The starting design is a nanobody modelled against a Cro/CI family transcriptional regulator from Comamonadaceae.

Target: MKHEKIISDLGGVSEVARLCEVTPQAVSQWTGVNPENGEKREIPKARLMYLKAIRPDVFATTTASIDAEKAAA

Starting nanobody: QVQLVESGGGLVQAGGSLRLSCAASGFTSSRLAFWWYRQAPGKEREWVAAISSSGGRTWYADSVKGRFTISRDNAKNTVYLQMNSLKPEDTAVYYCNVIEIGPSPDAYEYWGQGTQVTVSA

Here is the predicted structure of the unmutated complex.
């Protein structure tokens, strides 16, 4: 799954920050790579589910890659 | 405790209809968004339909658009999937997925155990 694409489809870092009531800097840290372990960063689960619930249009059209994320829960 | 109970699955001939239900109970929030997914044998789970927490907006996968209708009964916390003009390729286990919107901006995801739909040629 590409959380960077989800952020872009939602309107970018600033819009996601507004929707989730966090700073744009916090949203920027949901992407990229964690320098301590080399793992890709992701949108926190509770925030991802919130975004899915308020913008189903983005998640319905962004597709089957979201299903793999939900199955891990 | 939270429960999601899917029902209404079964065996139906191609061209037939079925109505699936997903009854939600045990949630502390009244703001629930509902999704239907399905998984055919040997395939990955795929999205089918969604309905907003308000019930004012619905969305469908292209493969079911015009044939399936998602709806909800807020008094019963139940969502439905009316499936018309069924095809053998609709054969799958159908899953209810609920997102409970908690205090903004938190939400939590729940899955039902699924109900089998089999469409014979």
């Amino acid at each position: 799954m590409k959380h960077e694409k989800i952020i872009s489809d939602l309107g970018g870092v600033s819009e996601v920050a507004r929707l989730c009531e966090v700073t744009p800097q916090a949203v920027s840290q949901w992407t990229g790579v964690n320098p301590e372990n080399g793992e890709k960063r992701e949108i926190p689960k509770a925030r991802l589910m919130y975004l899915k619930a308020i913008r189903p249009d983005v998640f319905a059209t962004t597709t089957a890659s979201i299903d793999a994320e939900k199955a891990a829960a | 405790q939270v429960q999601l109970v899917e029902s209404g699955g079964g065996l139906v001939q191609a061209g037939g209809s079925l109505r699936l239900s997903c009854a939600a109970s045990g949630f502390t929030s009244s703001r629930l968004a509902f999704w239907w997914y399905r998984q055919a044998p040997g395939k990955e789970r795929e999205w089918v339909a969604a309905i907003s927490s308000s019930g004012g907006r619905t969305w469908y996968a292209d493969s079911v658009k015009g044939r399936f209708t998602i709806s909800r009964d807020n008094a019963k916390n139940t969502v439905y999937l009316q499936m018309n003009s069924l095809k053998p390729e609709d054969t799958a286990v159908y899953y209810c997925n609920v997102i409970e919107i908690g205090p903004s901006p938190d939400a939590y995801e729940y899955w039902g155990q699924g109900t089998q739909v089999t469409v014979s040629a």

Numbering runs sequentially along each chain, without an antibody scheme. The nanobody's CDR3 lies along the target's helical stretch from A46 to A53, and its W35, W47 and W59 cover the target's P56, F59 and A60. Target K52 is held by hydrogen bonds from binder Y37 and N97 and a salt bridge from binder E109.

All structures and effects here are computed, and none is confirmed by experiment. Every mutation is in the nanobody, and each mutant is compared with the template, the best design so far.

What do Y108V and E109N do in CDR3?

Prediction: They are expected to hurt. In the template, Y108 only grazes target M49, while E109 rests against it and pairs with target K52. Neutral asparagine cannot keep that salt bridge, a plausible cost, but the mutant's placement is too uncertain to confirm it.

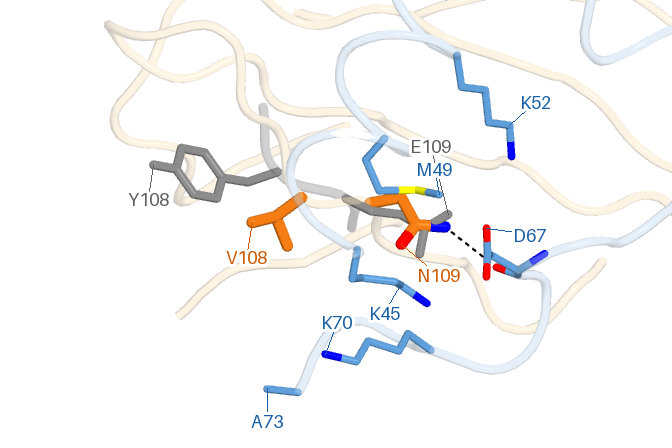
Y108V and E109N near target K45, M49 and K52, with old side chains gray, new ones orange and target residues blue. In every panel, a dashed line is a polar contact in that particular model; only those that persist from model to model count as bonds in the text.

How about A107F with E109Y?

Prediction: This mutant is predicted to bind far worse, and it has no reliable placement. A107 sits against target M49 and Y50, its backbone hydrogen-bonded to that of target A46. A phenyl ring may not fit so close to the helix, and E109Y also removes a charge.

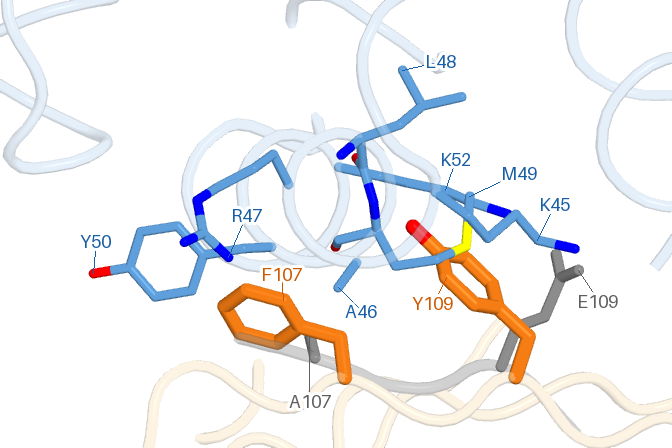
A107F and E109Y, overlaid on the template's pose, near target A46, M49, Y50 and K52.

What if I101L comes with A107T?

Prediction: The pair is expected to hurt badly. I101 normally touches target Y50 and A53. Leucine changes its shape, while threonine adds a branch at the closely held position 107. With no dependable model of the complex, neither can be singled out.

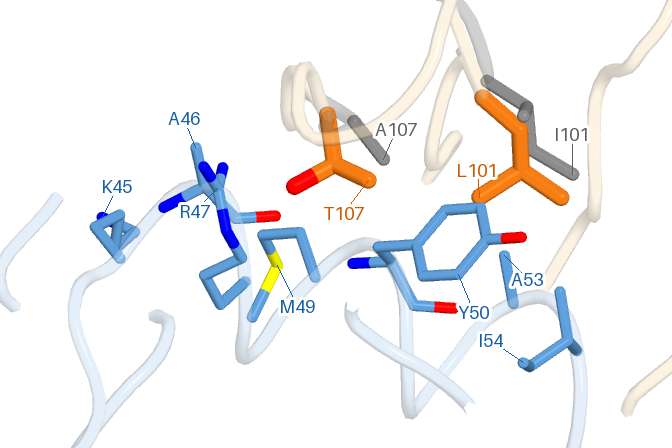
I101L and A107T, overlaid on the template's pose, near target A46, M49, Y50 and A53.

And two isoleucines, S104I and A107I?

Prediction: Binding is predicted to be worse, and the pose is again uncertain. Isoleucine lacks the hydroxyl that could support S104's hydrogen bonds to target E21 and Y50, and it may crowd position 107.

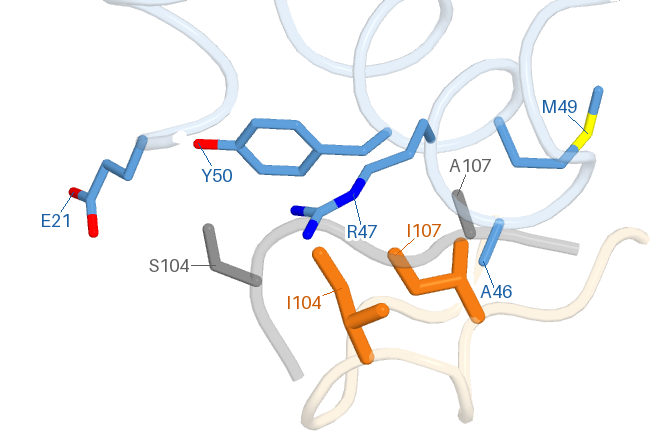
S104I and A107I near target E21, A46, M49 and Y50.

What happens with I99L and P105Y?

Prediction: These are expected to help, and the mutant becomes the template. L99 keeps isoleucine's contacts with target M49, K52 and A53. Y105 touches target C20 and Y50 as proline did, and also reaches E21. The pose shifts, and the backbones of binder residues 104 and 105 now hydrogen-bond to target R47. Replacing the rigid proline may let the loop settle there.

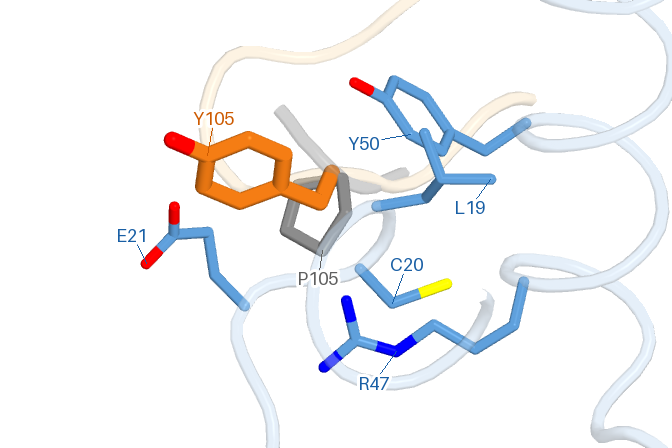
P105Y near target C20, E21, R47 and Y50.

From there, how do L99F and Y105N fare?

Prediction: The mutant is predicted to bind worse. F99 touches the same residues as leucine, but the pose moves and binder Y37 and N97 lose their hydrogen bonds to target K52. The smaller N105 keeps the backbone bond to target R47 but no longer reaches E21. Either loss could matter.

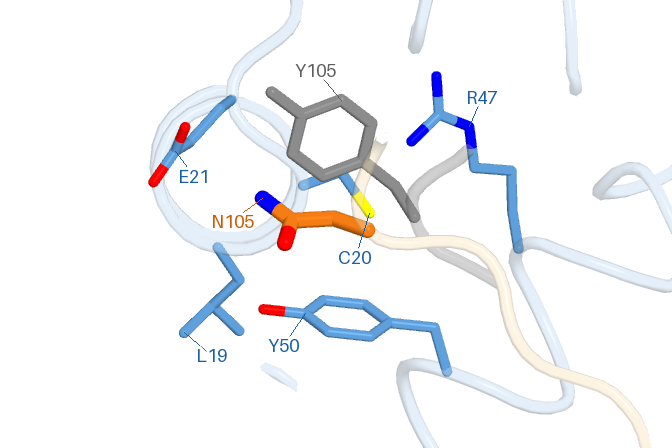
Y105N near target C20, E21, R47 and Y50.

What of S104N with D106K?

Prediction: Better binding is predicted, so both mutations join the template. N104 retains the backbone bond to target R47. D106, which in the outgoing template touches target A46 and no longer pairs with R47, gives way to a lysine lying against both. Its long aliphatic stem may add enough contact to offset the neighbouring positive charges, though the gain could also come from N104.

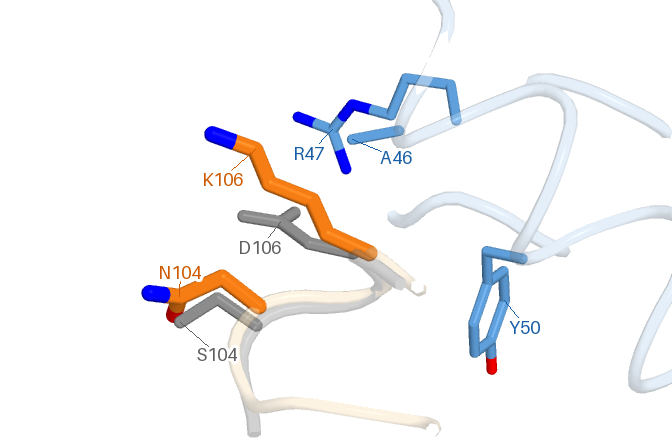
S104N and D106K near target A46, R47 and Y50.

What follows from W35S and Y108V?

Prediction: Little change is expected, and the template stays. W35 in CDR1 covers target K52, P56, F59 and A60, whereas serine just brushes P56. The pose shifts, breaking binder N97's bond to target K52 and E109's salt bridge, by now made with target K45. Binder V108 meets target A71 and binder A50 meets target P56, but these gains hardly explain why the losses cost so little.

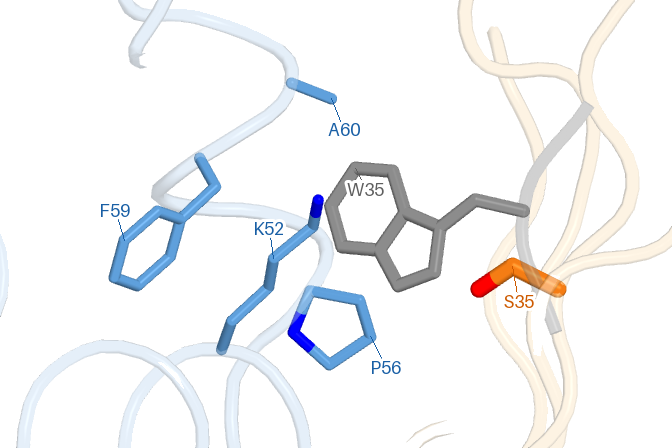
W35S near target K52, P56, F59 and A60.

How does the nanobody take W59I and A107L?

Prediction: It is predicted to bind much worse, with no trustworthy pose. W59 in CDR2 lies on target P56, and isoleucine offers no flat face for that proline ring. Leucine also enlarges position 107, so the cause could lie at either site.

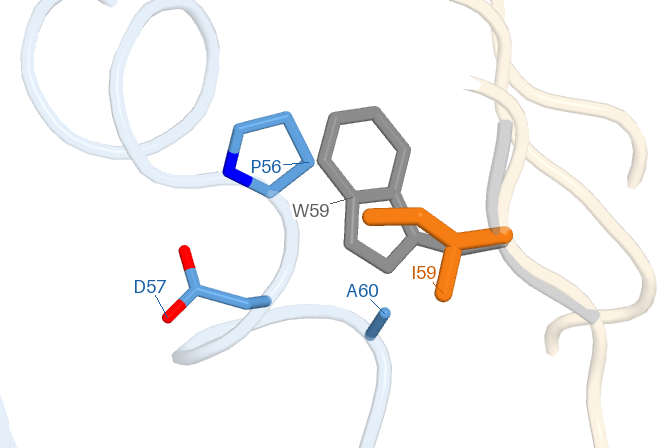
W59I, overlaid on the template's pose, near target P56, D57 and A60.

Suppose we make L99F and Y105K?

Prediction: Predicted binding is about the same, and neither mutation is kept. K105 preserves tyrosine's contacts and adds a salt bridge to target E21. F99 retains leucine's neighbours, but the pose shifts, and the binder loses its hydrogen bonds to target K52 and its salt bridge to K45. The new charge pair may balance those losses.

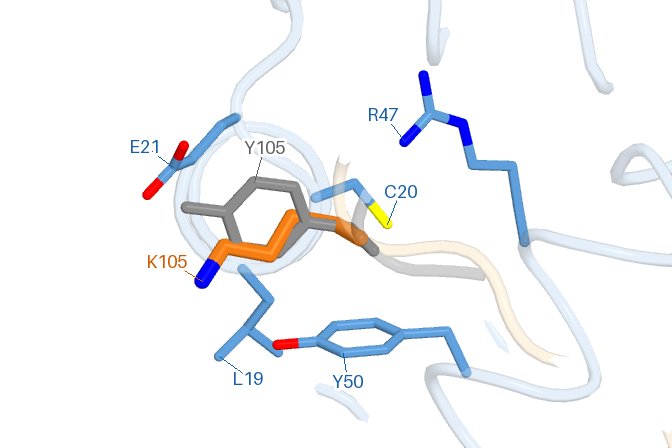
Y105K near target C20, E21, R47 and Y50.

What do A33S and N97Q bring?

Prediction: They are expected to help, giving a new template. S33 in CDR1 still touches target A53, and Q97 in CDR3 still hydrogen-bonds to target K52. In the shifted pose, binder W59 gains target A60 and binder Y108 settles against target A46. Glutamine's extra reach may permit a better seating, though its effect is not separated from serine's.

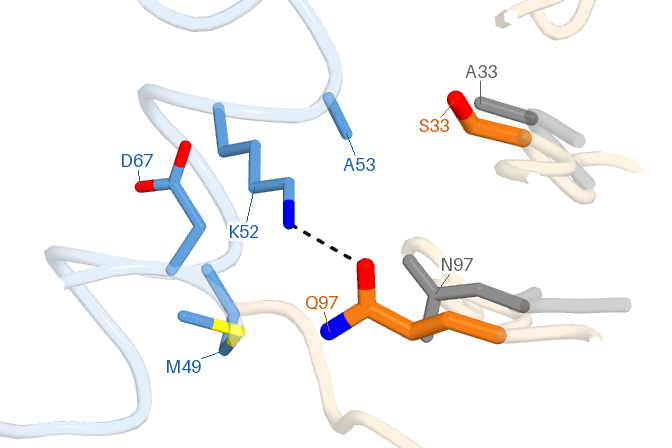
A33S and N97Q near target M49, K52 and A53.

What about W59Y with Y105E?

Prediction: A large drop in binding is predicted. The nanobody adopts a different pose, with Y59 leaving target P56, D57 and A60 for V33, P35 and G38, and E105 finding no stable partner. In the template's pose, glutamate would face target E21, so repulsion is a possible cause, as is the smaller ring at 59.

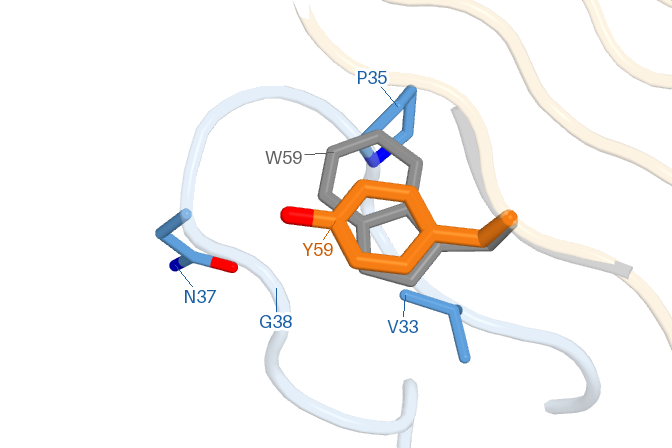
W59Y near target V33, P35 and G38, with the template overlaid on the mutant's pose.

Where do L99V and E109Y lead?

Prediction: They are expected to hurt considerably. The shorter V99 keeps target M49 and K52 but lets go of A53, as does binder S33. Y109 still touches M49 but cannot form the salt bridge to target K45. A new hydrogen bond from binder Y105 to target E21 apparently fails to compensate.

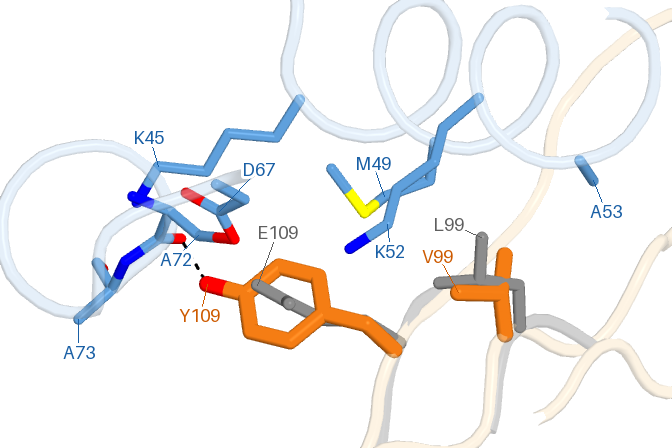
L99V and E109Y near target K45, M49, K52 and A53.

What is the effect of L99I and Y105F?

Prediction: No appreciable change is expected, so the template stands. I99 touches target M49, K52 and A53, and F105 keeps C20, E21, Y50 and the backbone bond to R47. This suggests that the tyrosine hydroxyl is dispensable and that either leucine or isoleucine can fill position 99.

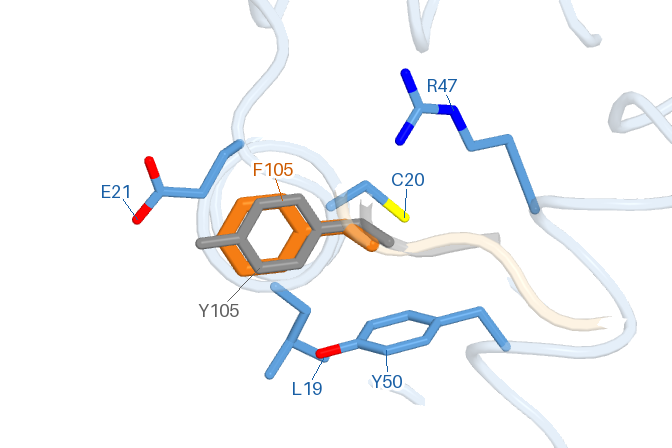
Y105F near target C20, E21, R47 and Y50.

What if Q97N and Y105P restore two starting residues?

Prediction: The mutant is predicted to bind far worse. It sits differently, with N97 leaving target K52 for A46 and R47, and P105 moving to target Q25. N97 served in earlier templates, which casts suspicion on the proline, perhaps ill suited to the loop as it now stands. This pair cannot settle that.

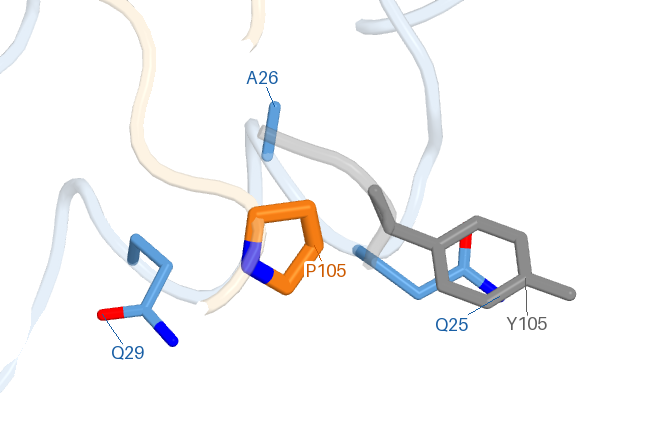
Y105P near target Q25, A26 and Q29, with the template overlaid on the mutant's pose.

How do L99F and Y105W perform?

Prediction: They are expected to hurt a great deal. Both larger rings keep the old contacts, but the pose shifts, bringing binder E44 against the like-charged target D67. Binder Y37 and Q97 lose their hydrogen bonds to target K52. Those bonds vanish in every mutant carrying F99, suggesting that its ring disturbs them, although the outcomes vary with the accompanying changes.

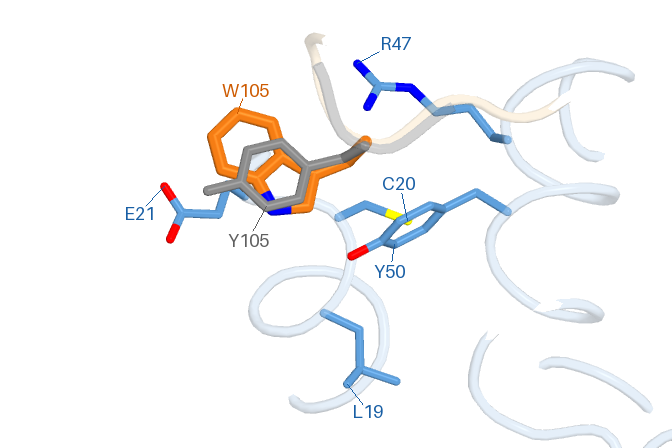
Y105W near target C20, E21, R47 and Y50.

The best design overall carries A33S, N97Q, I99L, S104N, P105Y and D106K. It is predicted to bind far better than the starting nanobody, with a confidently modelled interface.

Final nanobody: QVQLVESGGGLVQAGGSLRLSCAASGFTSSRLSFWWYRQAPGKEREWVAAISSSGGRTWYADSVKGRFTISRDNAKNTVYLQMNSLKPEDTAVYYCQVLEIGPNYKAYEYWGQGTQVTVSA

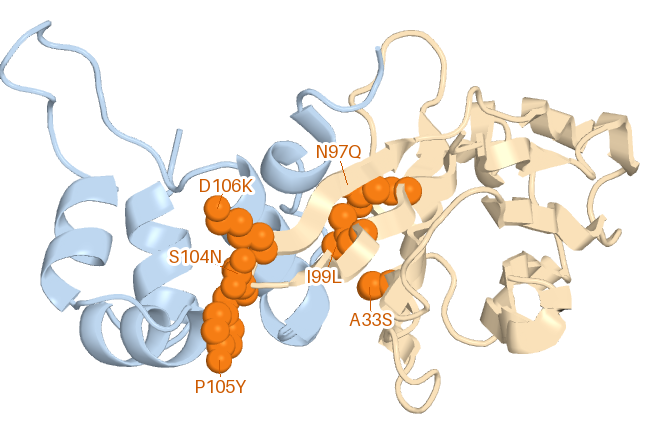
The final complex, with the target pale blue, the nanobody pale orange and side chains that differ from the start as orange spheres.

The predictions favor a binder that lays CDR3 along target A46 to A53. Binder position 99 does best with leucine or isoleucine against target M49, K52 and A53, with I101 alongside. Alanine suits 107, where every larger residue tried belongs to a poorer mutant, though always with a second mutation. Position 105 takes tyrosine or phenylalanine against target C20, E21 and Y50, or possibly lysine, while the backbone at 104 and 105 engages target R47. Asparagine at 104 and lysine at 106 are favored as a pair.

Around this core, the predictions favor Y37 and Q97 hydrogen-bonding to target K52, a small S33 against A53, an acidic E109 near K45, and W59 over P56. W35 makes broad contact but appears replaceable. The changes to avoid, each judged only in a pair, are bulk at 107, valine or phenylalanine at 99, loss of the charge at 109 or the tryptophan at 59, and glutamate, proline, asparagine or tryptophan at 105.